Designing a minibinder against a bacterial HEPN domain protein

The target is a bacterial HEPN domain-containing protein, and the sequence used here may represent just one domain of it.

Target sequence: MNQKDACLFALDRAKLFENSGHRTRFKELMDCYNHFPFFTNGLCKCMYLSAWDEPHFCIMLEMLTDLSLGKEATTDDMRENGDVLADKQEDGEYYVYQLSNAFLDNTSFHLDESVNLEPEFRYIIDRALAAAEVIDSSLSLEIP

The site is largely helical. On the target, a hydrophobic surface that includes C32, Y33, F36, F57, L61 and L69 is accompanied by the acidic residues E28, E54, E62 and D66. The binder is an 80-residue miniprotein that meets this site with its second and third helices.

Starting binder: MSERISLSPEEAEEIVAEAREELAETLDEVRERRRERANAPSRERDEQFPRDRRELLRPLRRYIAALRAREAVEAEEDDA

Predicted starting complex, target first:
């Protein structure tokens, strides 16, 4: 069993996919990109987030396709296209965007208790943090 | 016919190059359409994503398959 399949299996066992669409989109990103040098645990976590809905999935697919074709592009370029994940300050989308940056930078994410988040976004963030732990425990990457 | 079970290294590279070029052209088209509709109503923008997905995934999967075929050819050479 390769690491991609082990990761997908672990997320299934943890019941971290919200629906069949979320799982299918995540699997498509993994199937397409898991062999590229730019694939990291952090990117895998961002794939989980972007797979949440169709618009974010398609923009992620576009950006990752660009990375697969060129050697100059990096995951840092994804942050400059921040409207992929979020573009609003002081609402839930902004914090999801900050979470995605923490994933790519492999840094801690902290949500201040004083932040008033809509339950929908707090749910997304909590699920993504749980998925990140599963990804870290099931996926061990070396850049080929 | 299945006479192409064993690709030559040159054939594998040609297939990769062709798939890469098709994917790059499709990506440029998808990006162009996204830019052109940036000022369109959000409903119209959102309705295009399933089409962009279908159009991009086909050449992307061809490219991935070509890369895997090249890897298989390289693995056979390493055994020789």

Every structure and every verdict on binding below comes from computation, not from experiment. Each step makes substitutions in the best binder so far, the incumbent, and is judged against it.

1. R20M/L56S gives much weaker predicted binding. In helix 2, R20 lies against target L69 and hydrogen bonds to its backbone, whereas methionine keeps only the packing. In helix 3, L56 rests on target L61, which the short, polar serine scarcely reaches. Binder L27 also loses contact with target D66. Either substitution could account for the loss, and the starting design remains the incumbent.

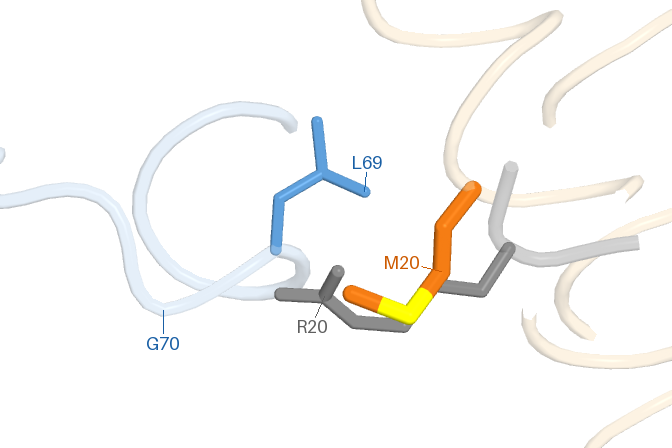
R20M beside target L69 and G70, with the old side chain in gray, the new one in orange and target residues in blue. These views use one predicted model apiece and draw its polar contacts as dashes; a bond that most other predictions lack is treated as absent in the text.

2. L27F/L57F brings a large predicted loss. L27 in helix 2 fits against target E62, T65 and D66, while L57 in helix 3 touches target E28 and L61. The variant cannot be placed reliably on the target, so its contacts are unknown. Rigid aromatic rings may be too bulky for one or both spaces, and neither is kept.

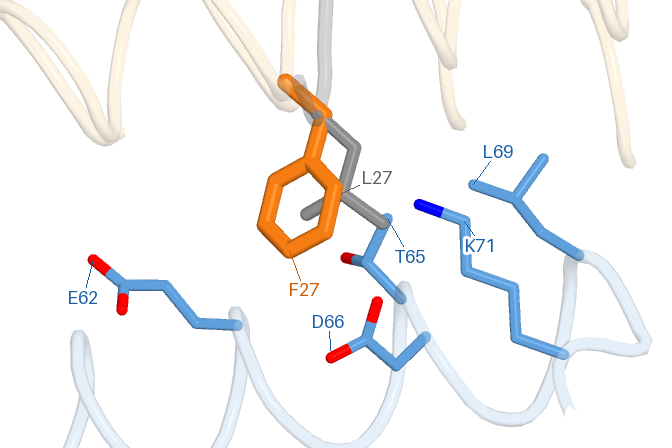
L27F with target E62, T65, D66 and L69.

3. L27M/I64F is expected to reduce affinity sharply. Methionine replaces the branched leucine beside target T65 with a longer, flexible chain. Phenylalanine enlarges the helix 3 residue that sits on target C32 and F36. No dependable model of the complex emerges, which suggests that hydrophobicity alone is not enough and shape also matters. The incumbent stays.

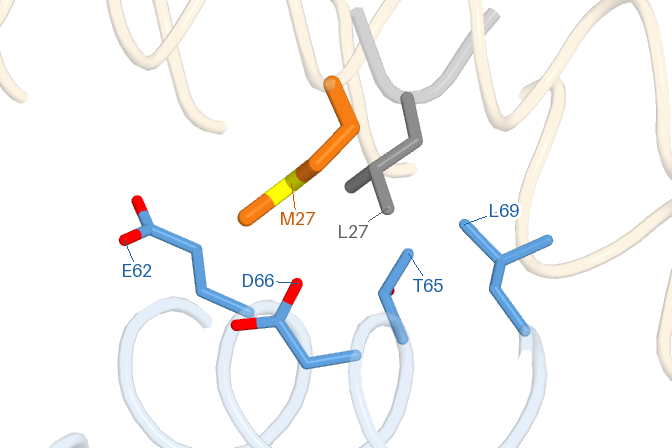
L27M near target E62, T65, D66 and L69.

4. With F49Y/L60F, predicted binding is far weaker. Both positions are in helix 3, where F49 covers target P55 and C58, and L60 meets target C32 and Y33. Tyrosine brings a hydroxyl to a nonpolar contact, and phenylalanine adds bulk at 60. Either might disturb the fit, but the binding geometry is too uncertain to tell, and the pair is dropped.

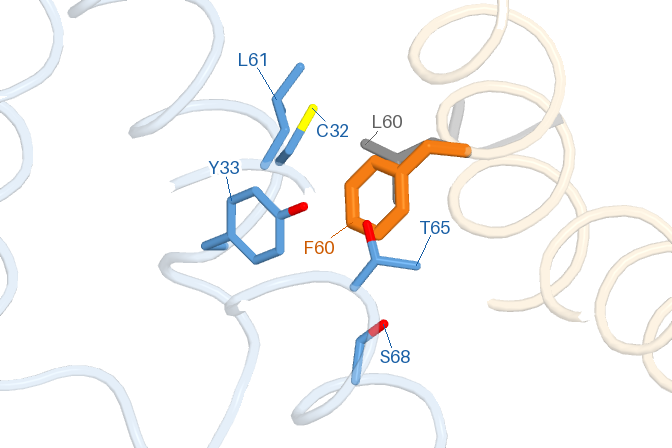
L60F among target C32, Y33, L61, T65 and S68.

5. R53Y/L57I produces a predicted loss. R53 in helix 3 forms a salt bridge with target E54 and lies on F57, although it is also near the like-charged target R25. Tyrosine gives these up to pack against target C58 and E62, with a hydrogen bond to E62. I57 still touches target E28 but no longer L61. The new contacts apparently do not repay those surrendered, so the incumbent holds.

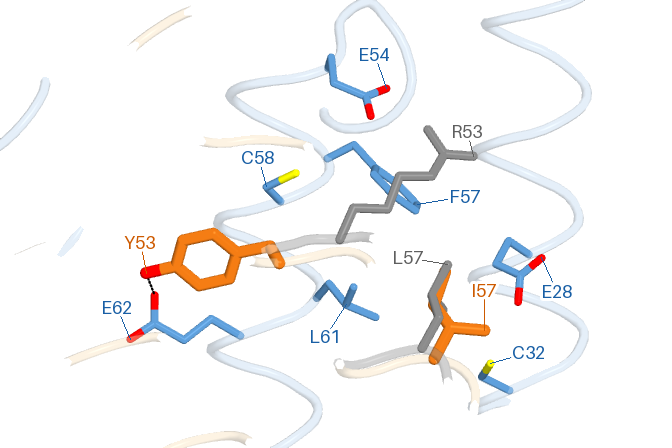
R53Y/L57I with target E28, E54, F57, C58, L61 and E62.

6. For L27M/R31M, the predicted loss is large. R31, one turn along helix 2 from L27, forms a salt bridge with target D66 that neutral methionine cannot make. The variant has no trustworthy placement and is discarded. All the variants that replace L27 have fared badly, which points to leucine fitting well there, though each carried a second substitution.

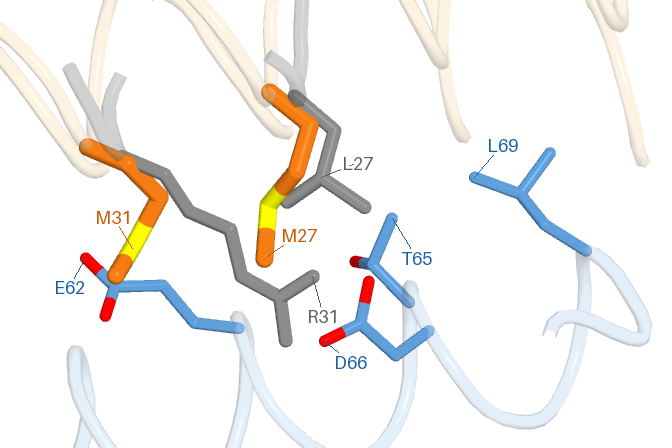
L27M/R31M facing target E62, T65, D66 and L69.

7. Predicted binding is much weaker with L23M/R53Y. L23 in helix 2 nestles against target T65 and L69, and tyrosine again removes the charge that pairs with target E54. This time the model cannot settle on an arrangement of the complex. The drop exceeds that of step 5, hinting that methionine suits position 23 poorly, but R53Y has different partners in the two steps. Neither substitution is retained.

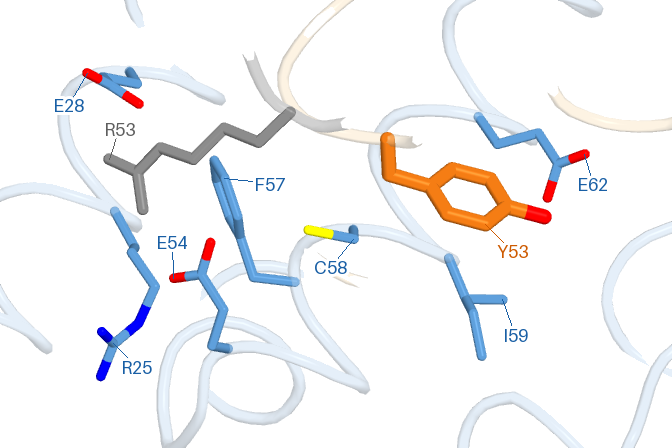
R53Y laid onto the earlier design's pose, near target R25, E54, F57, C58 and E62.

8. P59A/L60S yields a predicted gain. Position 59 in helix 3 makes no consistent target contact as either residue. At 60, the packing of leucine on target C32 and Y33 gives way to a serine that only grazes Y33 and T65, so the contacts do not explain the gain. Proline lacks a backbone NH and tends to distort helices, so alanine may give a more regular helix 3, and a smaller residue at 60 may let it sit more comfortably. Both substitutions enter the new incumbent.

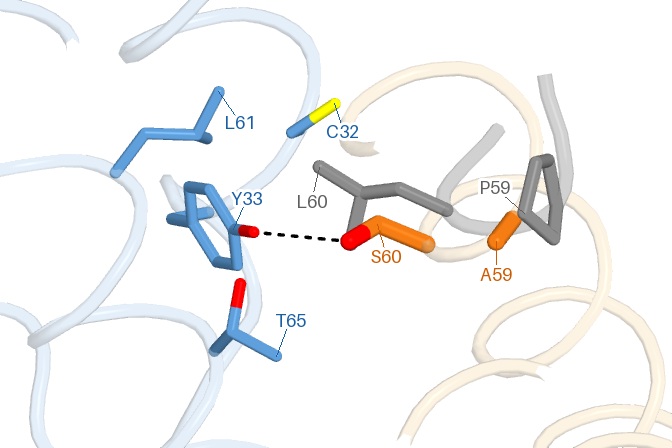
P59A/L60S with target C32, Y33, L61 and T65.

9. R53K/Y63F leaves predicted binding essentially unchanged. In the incumbent, R53 forms salt bridges with target E28 and E54. Lysine keeps the E54 bridge and the packing on target F57, which may be enough. Further along helix 3, Y63 hydrogen bonds to the backbone of target S68 and packs against S68 and L69, while phenylalanine retains only the S68 packing. Both substitutions may be tolerated, or their effects may cancel. The incumbent is kept.

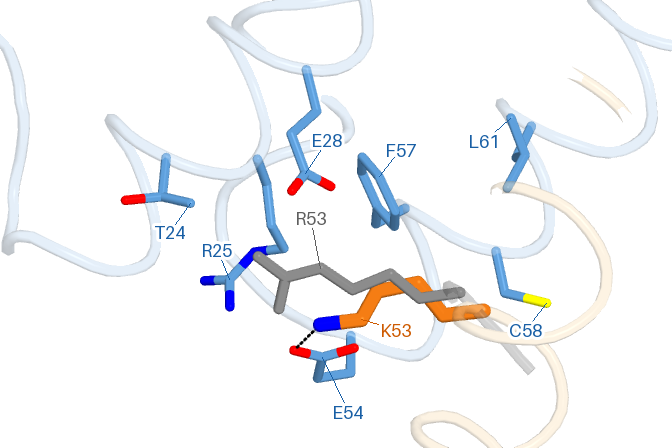
R53K near target R25, E28, E54 and F57.

10. R20W/V30Y is expected to reduce affinity. Tryptophan, whose ring NH is a donor, preserves the hydrogen bond to the backbone of target L69 and extends its packing to K71. Tyrosine at 30, in helix 2, touches target E62 just as valine does. Elsewhere, binder F49 loses contact with target P55, so the larger rings may shift the binder slightly. The local contacts offer no explanation, and the pair is not adopted.

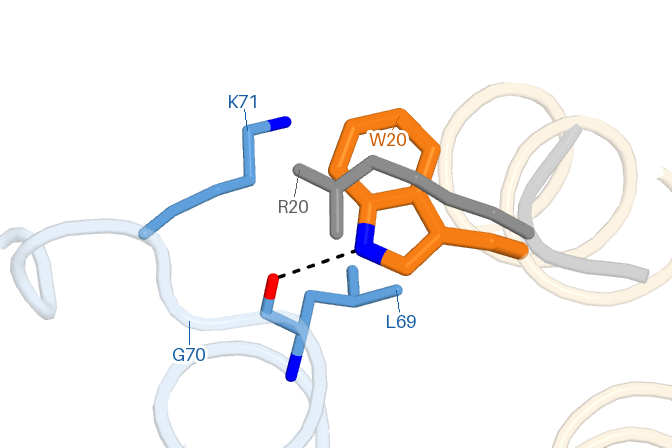
R20W beside target L69, G70 and K71.

11. With P50S/D52N, predicted binding is stronger. Both positions lie early in helix 3. Residue 50 only brushes target E54 before and after, and residue 52 has no lasting contact, so any benefit is probably indirect. Serine may ease the backbone constraint imposed by proline, and asparagine removes a negative charge from a binder approaching an acidic site. Their contributions cannot be separated, and both are carried into the new incumbent.

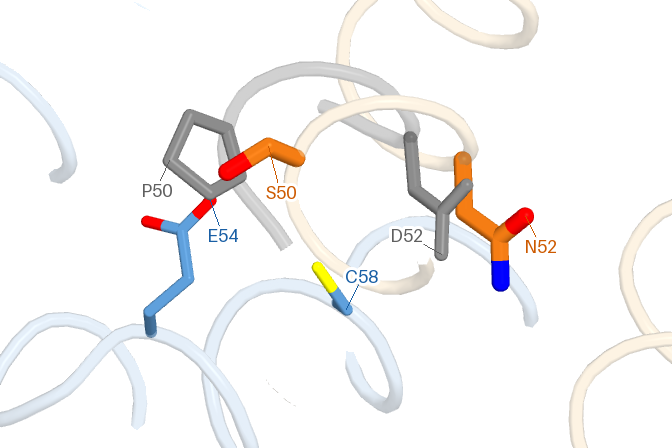
P50S/D52N near target E54 and C58.

12. R20F/S60K causes a large predicted loss. Phenylalanine has no side-chain donor for the backbone of target L69. In the current incumbent, S60 hydrogen bonds to target Y33, and lysine puts a long, charged chain into that mostly nonpolar neighborhood. Both are plausible causes, but the variant's position on the target is unresolved. R20 and S60 stay.

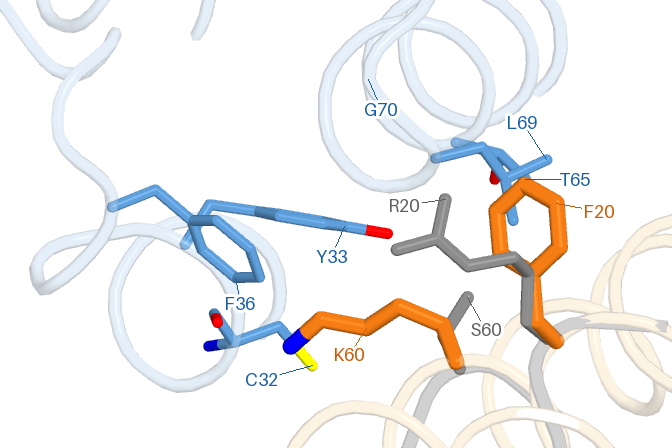
R20F/S60K laid onto the earlier design's pose, with target C32, Y33, F36, T65 and L69.

13. Predicted binding is far weaker for R68L/R70E. Late in helix 3, R68 lightly touches target D31 and H35, and its leucine replacement packs on H35. Position 70 has no regular target contact as either residue, and binder F49 again loses target P55. Together the substitutions make the binder markedly more negative, which may count against it at an acidic site. Both are set aside.

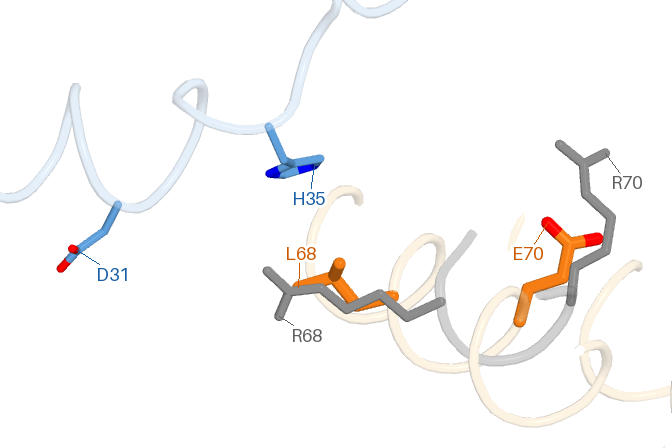
R68L/R70E with target D31 and H35.

14. I64K/R68L results in a predicted loss. K64 hydrogen bonds to the backbone of target D31 and lies against C32 and H35, but gives up the contact isoleucine had with F36. L68 hardly reaches target H35. Binder R53 and L57 gain packing on target E54 and E28 respectively, while Y63 loses its hydrogen bond to target S68. Lysine seems a poor replacement on this hydrophobic patch, although R68L may share the blame. The incumbent stands.

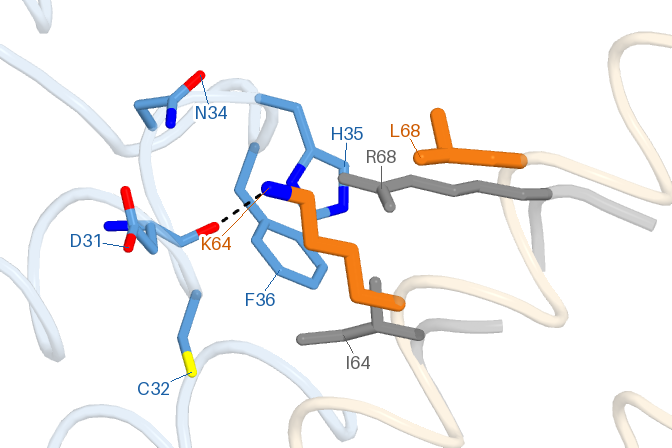
I64K/R68L among target D31, C32, H35 and F36.

15. Y63F/R68L is expected to reduce affinity greatly. F63 still packs on target S68 and L69 but lacks the hydroxyl for the backbone hydrogen bond, and L68 makes no stable contact. Binder R31 loses its packing on target E62 and comes near the like-charged K71. Binder F49 parts from target P55, while R53 gains target C58. These scattered changes suggest a shift of the whole interface, and the variant is not kept.

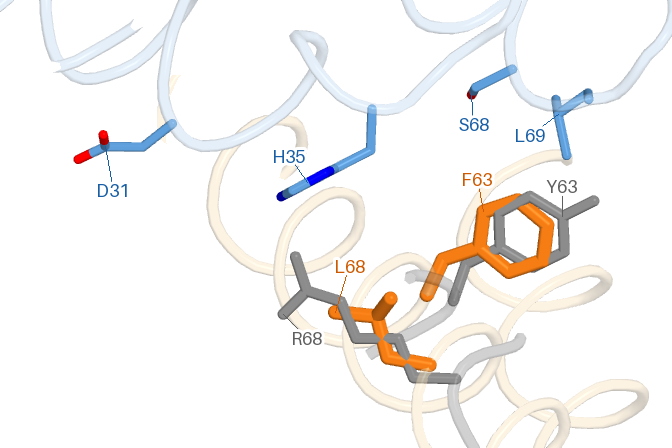
Y63F/R68L with target D31, H35, S68 and L69.

16. A large predicted loss follows N39R/Y63F. Position 39, in a binder loop, has no sustained target contact with either side chain. F63 again packs without the hydrogen bond to target S68. Binder R68 gains a hydrogen bond to target H35 and R53 gains packing on C58, but F49 loses target P55. The Y63 hydroxyl may help hold this incumbent in place, though step 9 shows that its removal is not costly in every combination. The incumbent is unchanged.

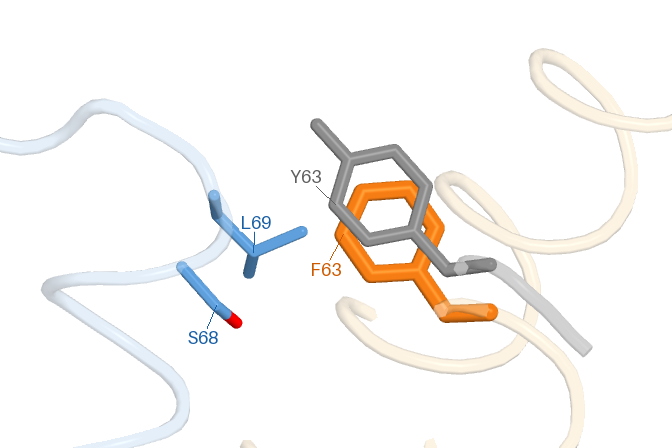
Y63F beside target S68 and L69.

17. L23E/L56I gives weaker predicted binding. E23 still lies against target T65 and L69, I56 still meets target L61 and E62, and binder R53 adds packing on target E54. The contacts alone do not account for the result. Glutamate beside a hydrophobic leucine may pay a desolvation cost, and β-branched isoleucine is less favorable in a helix than leucine. Neither is carried forward.

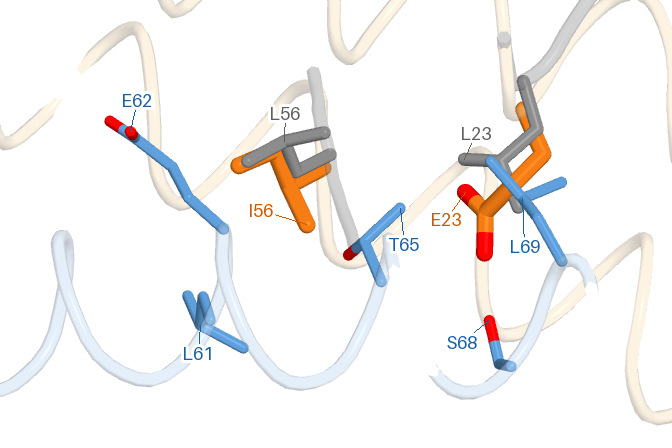
L23E/L56I with target L61, E62, T65 and L69.

The best design overall is the incumbent from step 11, which carries P50S/D52N/P59A/L60S. Its predicted binding is much stronger than that of the starting design, and its interface is modelled with confidence.

Final binder: MSERISLSPEEAEEIVAEAREELAETLDEVRERRRERANAPSRERDEQFSRNRRELLRASRRYIAALRAREAVEAEEDDA

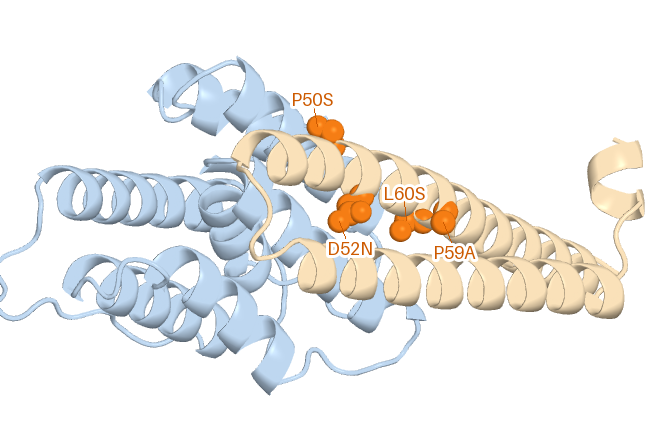
The final complex, with the target in pale blue, the binder in pale orange and side chains that differ from the start as orange spheres.

Because the substitutions came in pairs, the preferences of single positions are inferences. The predictions favor keeping the existing hydrophobic fit: binder L23 and L27 along target T65, L56 and L57 on target L61, I64 and L67 on target F36, and F49 on target P55 and C58. Position 60 does best with a small serine that can hydrogen bond to target Y33, alongside alanine at 59.

Around this core, the predictions favor positive side chains facing the target's acids: binder R31 with target E62 and D66, R34 with E62, R61 with E28, and arginine or perhaps lysine at 53 with E54. Binder R20 and Y63 supply hydrogen bonds to the backbone of target L69 and S68. Positions 34, 61 and 67 were never varied, so their roles rest on the modelled structure alone.

The predictions argue against aromatic or methionine replacements for the packed aliphatic residues, charges at 23, 60 or 64, and removal of the arginines at 20, 31 and 68. Both predicted gains came from pairs that removed a proline from helix 3, which suggests that this target rewards a well-formed helix that presents its existing contacts more than it rewards larger side chains.